Tuning a nanobody against a HigA family antidote protein

A tryptophan on a helix, with nonpolar side chains and a glutamate nearby, marks the site studied here. The target is an addiction module antidote protein of the HigA family from unclassified Xanthomonadales, possibly just one domain of it, and the binder is a nanobody. All structures and effects on binding are computed, not measured.

Target sequence: MATINKQRPPVHPGDILAEEFLLPMHMSQYRLAKECQMSPRHVNELVKRLRAVTAPTALALGKFFGVDPQWWMNLQSHYELELARRSTVVAKKVARVKPFANAA

Starting nanobody: EVQLVESGGGLVQAGESLRLSCAASGSISNIIISGWYRQPPGKQREGVAAIVSSGNKFYAESVKGRFAISKANAKNTVYLQMNSLRPEDTAVYYCKVLVDIESYWGQGTQVTVSS

Computed backbone of the complex, before any changes:
């Protein structure tokens, strides 16, 4: 693998869905949509990082793949936090927040 | 971090079997999915089999019925039983595990099937 040192975008749940589930299983987005009672457009938007994983989606994906739905929600939360950490607007607002306590 | 050690590759004749192992060590919290990939000579890497935390298993169509993935959770080890091997199964086989949100790859083990 070439060693190109670029800051990687935060990992989206759609990246994990595509790269860790669909690709290795040779499963089409259309097949996944049918199995999970979602529209093909919904699946495509997840894979393209244009749609968040919501609780209903996490439940469907979790049941179909046999993975705890909470984990899908954790991926989404992690993505949102990482995206927010890279936001200068958010960083400026958070800089004004004082900790309640500063001892262990 | 997580380190993967693959074993079990080698040279076999068509119709024979091999069993690959992939042992994970290090800071292992929650293995979500483990899988085997292969890269045939001159071709792109492709998925072969996967097993998720619940034990559900998934296979590429080309190996379904011949290969079986399994895991031993107590040993953080995933296995690939490869039966009825064919020359077209010749490839470098890679283990991949997703621990929480990070993926880790093994260094690969060569499987060569002669006719």
């Amino acid at each position: 693998m070439a060693t190109i040192n670029k800051q990687r975008p935060p990992v989206h749940p759609g990246d994990i869905l595509a790269e860790e589930f669909l690709l290795p299983m040779h499963m089409s987005q259309y097949r996944l949509a049918k199995e999970c009672q979602m529209s093909p457009r919904h699946v495509n938007e997840l894979v393209k990082r244009l749609r968040a994983v919501t609780a209903p989606t996490a439940l469907a994906l979790g049941k179909f793949f046999g993975v705890d739905p909470q984990w899908w929600m954790n991926l989404q939360s992690h993505y949102e936090l990482e995206l927010a950490r890279r936001s200068t607007v958010v960083a400026k607002k958070v800089a004004r927040v004082k900790p309640f306590a500063n001892a262990a | 971090e997580v380190q993967l050690v693959e074993s079990g590759g080698g040279l076999v004749q068509a119709g024979e079997s091999l069993r690959l192992s992939c042992a994970a060590s290090g800071s292992i919290s929650n293995i979500i999915i483990s899988g085997w990939y292969r890269q045939p000579p001159g071709k792109q890497r492709e998925g072969v089999a996967a097993i998720v935390s619940s034990g559900n298993k998934f296979y590429a169509e080309s190996v379904k019925g011949r290969f079986a993935i399994s895991k031993a959770n107590a040993k953080n080890t995933v296995y690939l039983q490869m039966n009825s091997l064919r020359p077209e199964d010749t490839a470098v086989y890679y283990c991949k595990v997703l621990v929480d949100i990070e993926s880790y790859w093994g260094q690969g083990t060569q499987v060569t099937v002669s006719s």

Numbering runs sequentially along each chain, without antibody conventions. At the start, the binder's CDR1 lies against target Glu20, Phe21, Val67 and Trp71. CDR2 meets Met25 and the Gly66 loop, while CDR3 reaches Glu20, Trp71, Leu75 and His78. Each variant is made from, and compared with, the best design so far, called the working design.

1. With L98V, D100Y and S103E in place, the binder is predicted to underperform the starting design. In CDR3, Val98 no longer reaches target Trp71, and Tyr100 trades a backbone hydrogen bond to Trp71 for packing on His78. Glu103 puts a negative charge beside target Glu20, where serine made a hydrogen bond. Any of these could contribute.

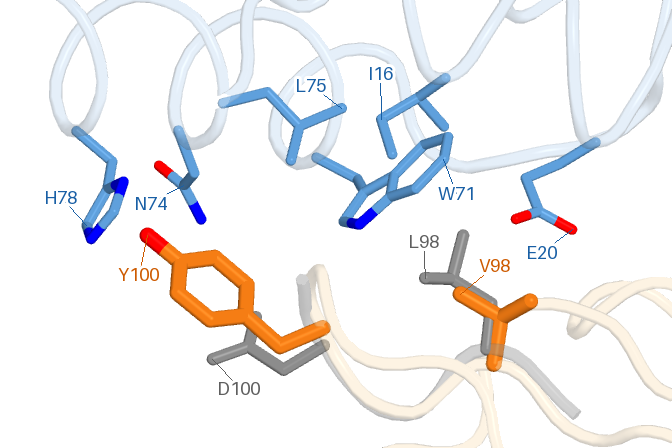
D100Y and L98V near target Glu20, Trp71 and His78, with old side chains gray, new ones orange and target residues blue. The close-ups each come from a single predicted structure, whose polar contacts are dashed; the text counts only contacts that most of the models share.

2. The predicted effect of S54G in CDR2 is that binding gets neither stronger nor weaker. Glycine keeps the backbone-to-backbone hydrogen bond with target Gly66 but gives up serine's other contacts there, and binder Ile32 leaves Val67. The serine side chain appears dispensable, though the working design stays unchanged.

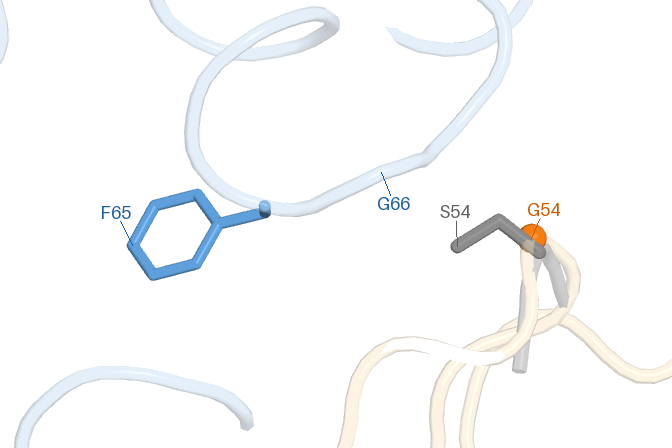
S54G beside target Phe65 and Gly66.

3. Predicted affinity with I32F, S54I and I101V is compromised. The binder shifts, with Phe32 leaving target Val67 for Leu75 and His78, and Val101 leaving Leu75 for Val11 and Glu82. Ile54 loses the hydrogen bonds to Gly66, and packing on Phe21 and Pro24 disappears. The new contacts apparently do not repay these losses.

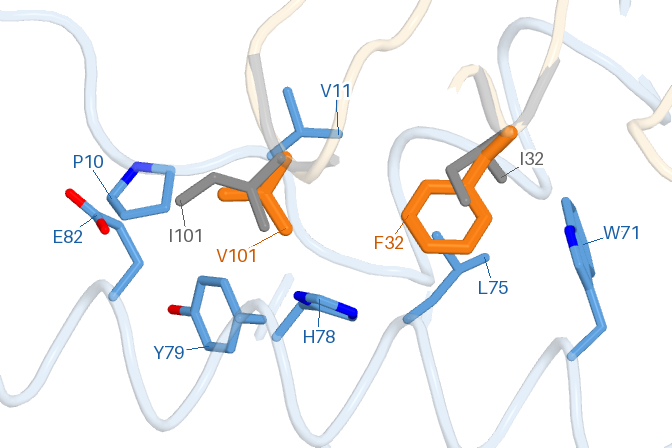
I101V and I32F near target Val11, Trp71, Leu75 and His78, with the old binder laid onto the new pose.

4. Per the model, K96L in CDR3 probably lowers affinity. Lysine forms a salt bridge with target Glu20, whereas leucine only packs against it. This single substitution suggests that the carboxylate needs a charged partner more than a nonpolar cover.

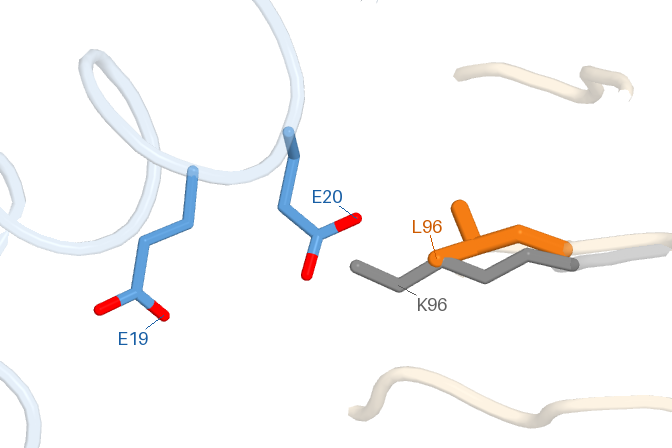
K96L beside target Glu19 and Glu20.

5. The I101M variant's predicted affinity rises above that of the working design. This CDR3 side chain still packs on target Leu75 and His78 and now also reaches Asn74. Longer and more flexible than isoleucine, methionine may follow the helix surface more closely. I101M is carried forward.

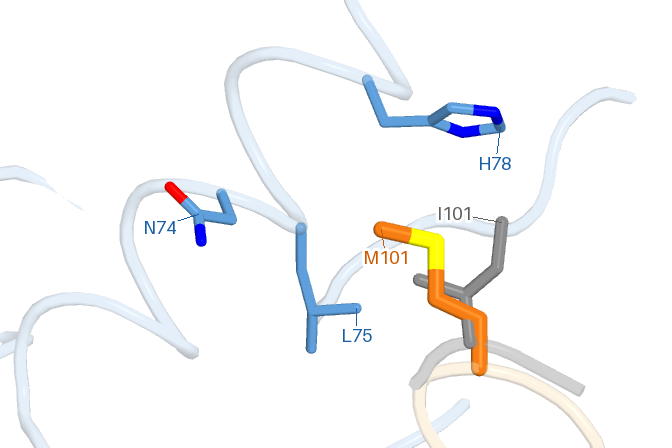
I101M against target Asn74, Leu75 and His78.

6. With I32E and L98Y, the binder is expected to fall short of the working design. Glu32 keeps target Trp71 but loses Val67, while Tyr98 adds packing on Ile16 and a hydrogen bond to Glu20. The pose shifts, making some contacts but breaking the hydrogen bonds from binder Ser54 to the Gly66 backbone and from Ser103 to Glu20. A charge on a nonpolar patch, the bulky ring, or both may be responsible.

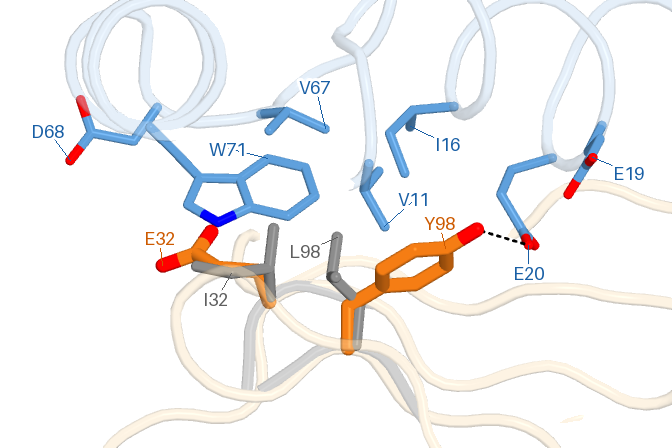
L98Y and I32E near target Ile16, Glu20, Val67 and Trp71, with the old binder laid onto the new pose.

7. M101F is predicted to leave binding about as strong as before. Phenylalanine retains target Asn74, Leu75 and His78 and adds Trp71. The position seems to accept either large hydrophobic side chain, with no evident gain from the extra contact. Methionine stays.

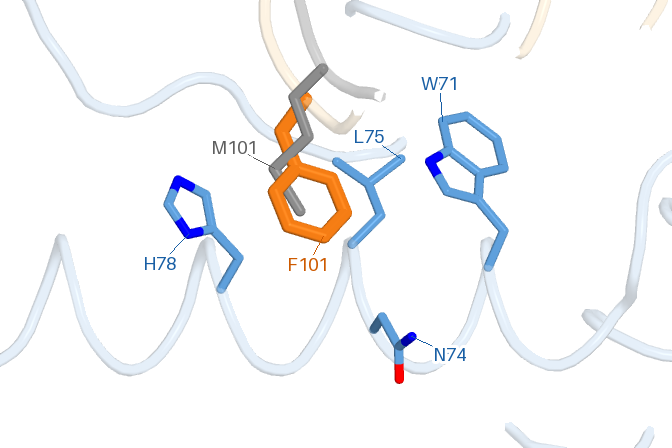
M101F against target Trp71, Asn74, Leu75 and His78.

8. Computed affinity with I32W, S53N and K96R is severely compromised. The variant cannot be placed reliably on the target, so its contacts are unknown. In the working design, Ile32 packs on target Val67 and Trp71, Ser53 grazes the Gly66 loop, and Lys96 pairs with Glu20. All three replacements are larger, making crowding a possible cause.

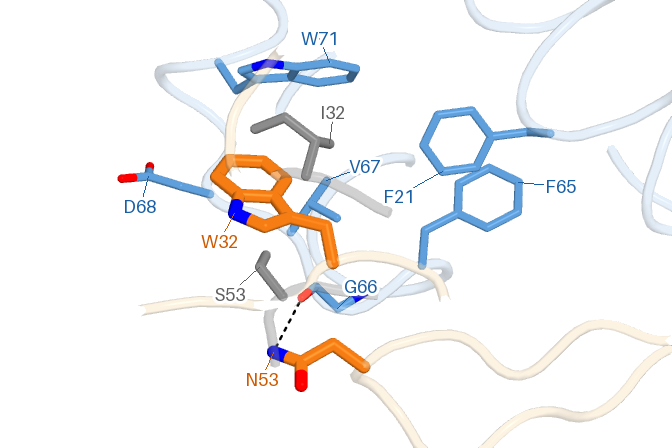
I32W and S53N near target Gly66, Val67 and Trp71.

9. According to the model, combining I32S, D100L and M101D probably lowers affinity. Ser32 hydrogen-bonds to target Trp71 but loses Val67. Leu100 gives up the backbone bond to Trp71 and takes over methionine's patch, while Asp101 bonds to His78. As the binder shifts, framework Tyr37 leaves target Pro24 and Ser103 releases Glu20, so the cost cannot be traced to one substitution.

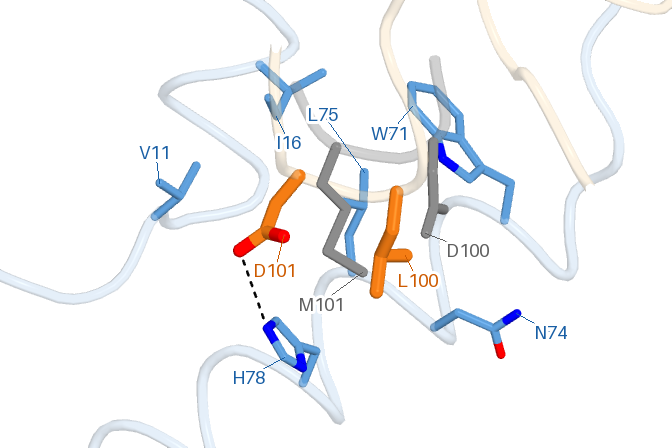
M101D and D100L near target Trp71, Asn74, Leu75 and His78.

10. The affinity of the S54G, D100N variant is predicted to exceed that of the working design. Both positions keep their backbone hydrogen bonds, to target Gly66 and Trp71 respectively. Binder Asn56 gains a bond to the Phe64 backbone, and Met101 reaches Val11. Since S54G was neutral earlier, removing the aspartate's charge may be what helps, but D100N is not tested alone. Both are carried forward.

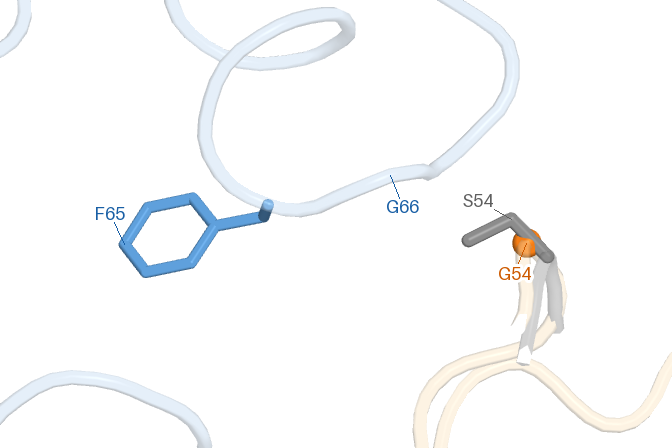
S54G beside target Phe65 and Gly66.

11. With I33T, N56W and S103A, the binder is predicted to do far worse than the working design. No dependable pose emerges. The substitutions shrink the side chain covering target Glu20 and Phe21, replace the amide bonded to the Phe64 and Phe65 backbone, and remove a hydroxyl bonded to Glu20. Disturbing all three together may leave too little to hold the binder in place.

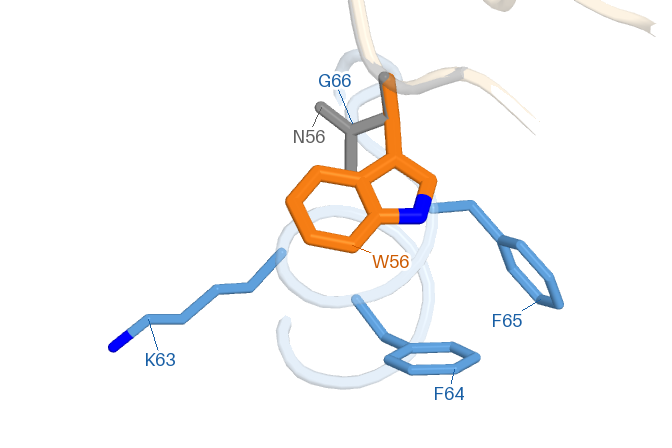
N56W near target Phe64, Phe65 and Gly66, with the variant laid onto the earlier design's pose.

12. The predicted effect of F58L in CDR2 is that binding gets weaker. Both side chains pack on target Met25, so the contacts alone do not explain the result. An aromatic face may suit methionine's sulfur and methyl group better than leucine does.

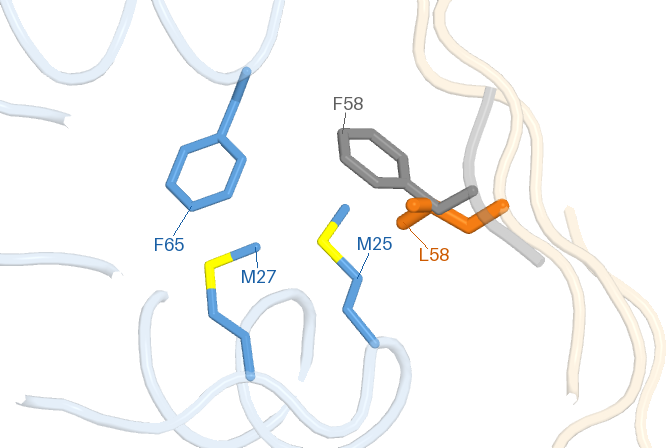
F58L near target Met25, Met27 and Phe65.

13. Predicted affinity with S29D, I33L and V52S is improved. In CDR1, position 29 makes no lasting contact before or after, while Leu33 keeps target Phe21 and exchanges Glu20 for the more hydrophobic Met25. In CDR2, Ser52 adds hydrogen bonds to the Phe65 and Gly66 backbone, which valine's side chain cannot make. Binder Asn56 loses its bond to Phe65, but Ile32 packs on Val67. Better-matched chemistry at 33 and 52 is a plausible explanation, though neither is isolated. All three are carried forward.

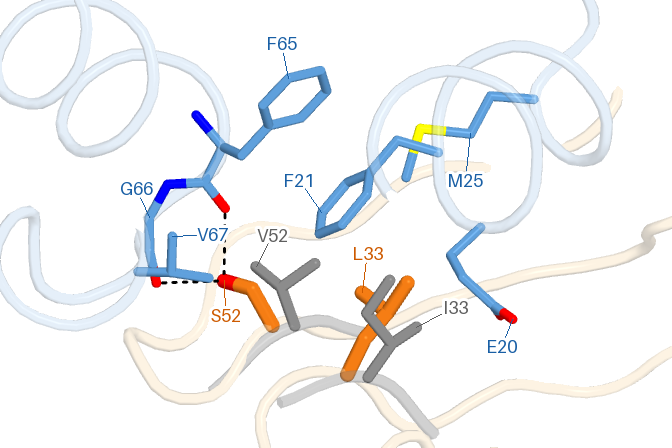
V52S and I33L near target Phe21, Met25, Phe65 and Gly66.

14. The model expects G55D, L98I and S103Q together to lower affinity sharply. Asp55, like the glycine before it, has no consistent target contact. Ile98 loses target Trp71, Gln103 only brushes Glu20, and binder Leu33 slips off Met25. As with valine, a side chain at 98 that branches near the backbone misses the tryptophan.

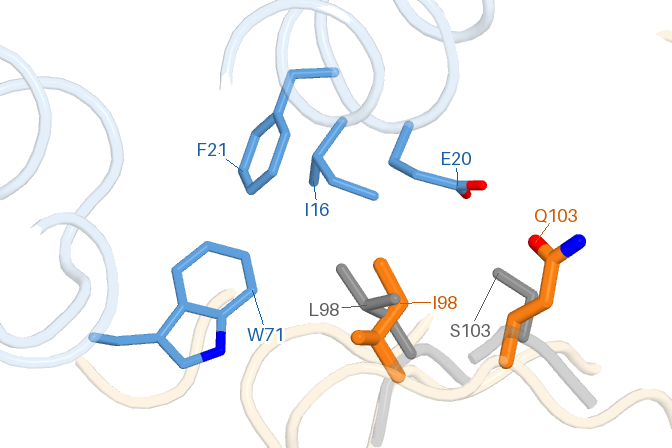
L98I and S103Q near target Glu20, Phe21 and Trp71.

15. The E102D variant's computed affinity stays about level with that of the working design. Neither acid makes a stable target contact from this CDR3 position, so shortening it would be expected to matter little. Glutamate stays.

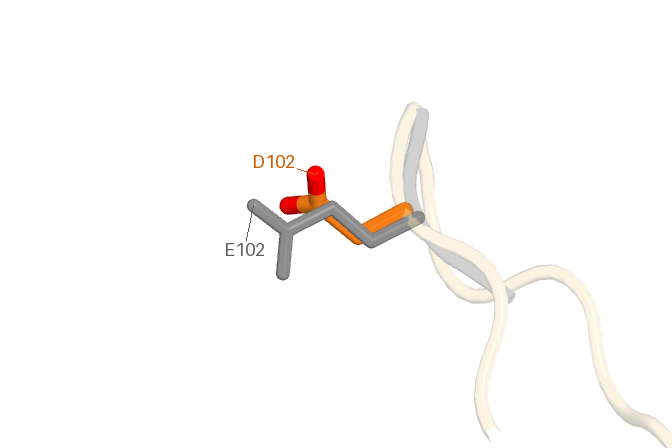
E102D, with no target residue close enough to be drawn.

16. With N30M and L98T, the binder is predicted to underperform by a wide margin. Position 30 loses its marginal contact with target Trp71, and Thr98 scarcely reaches Glu20 or Trp71. Binder Leu33 and Met101 also let go of Met25 and Val11. Lost packing at 98 is the more apparent cause, although N30M may contribute.

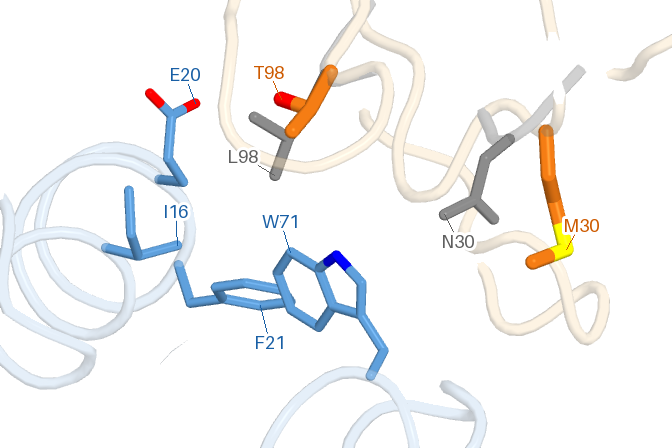
L98T and N30M near target Ile16, Glu20 and Trp71.

17. With S52L, F58Y and S103Y, binding is predicted to get much weaker. Leu52 trades serine's hydrogen bonds for packing on target Val67 and Trp71. Tyr58 keeps Met25 and bonds to the Phe65 backbone, while Tyr103 still bonds to Glu20. These contacts belong to a different pose, suggesting that the original one cannot accommodate the added bulk.

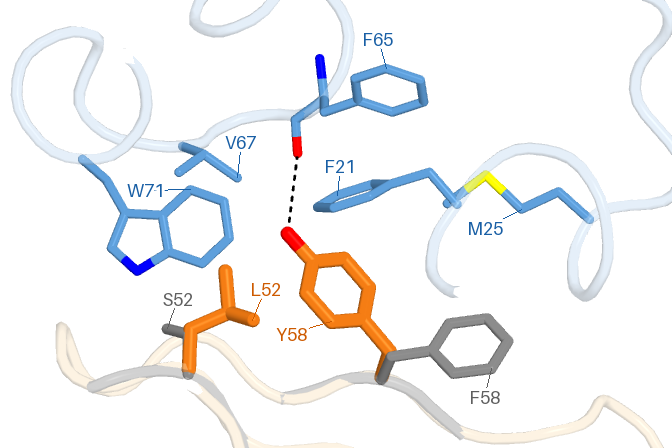
S52L and F58Y near target Met25, Phe65, Val67 and Trp71, with the old binder laid onto the new pose.

The best design is variant 13, which carries S29D, I33L, V52S, S54G, D100N and I101M. It is predicted to bind far better than the starting nanobody, with a confidently modelled interface.

Final nanobody: EVQLVESGGGLVQAGESLRLSCAASGSIDNIILSGWYRQPPGKQREGVAAISSGGNKFYAESVKGRFAISKANAKNTVYLQMNSLRPEDTAVYYCKVLVNMESYWGQGTQVTVSS

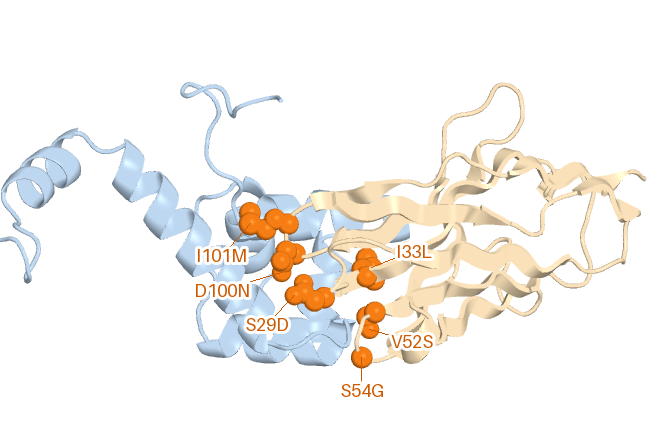
The final complex, with the target pale blue, the binder pale orange and side chains that differ from the start as orange spheres.

The predictions favor a binder that covers this target's nonpolar patches and supplies partners for its polar groups. Single substitutions give the firmest guidance: lysine at 96 for target Glu20, phenylalanine at 58 for Met25, and methionine or phenylalanine at 101 along Leu75 and His78. Combined substitutions point less certainly to Ile32 and Leu98 against target Trp71, Leu33 over Phe21 and Met25, and Ser103 as a second partner for Glu20. They also favor neutral Asn100, with its backbone bond to Trp71, and small or polar residues (Ser52, Gly54, Asn56) along the target backbone from Phe64 to Gly66.

The predictions argue against removing the positive charge at 96 or the ring at 58. More tentatively, they discourage an acid facing target Glu20, beta-branched residues at 98, polar or aromatic replacements at 32, and bulky side chains against the Gly66 loop.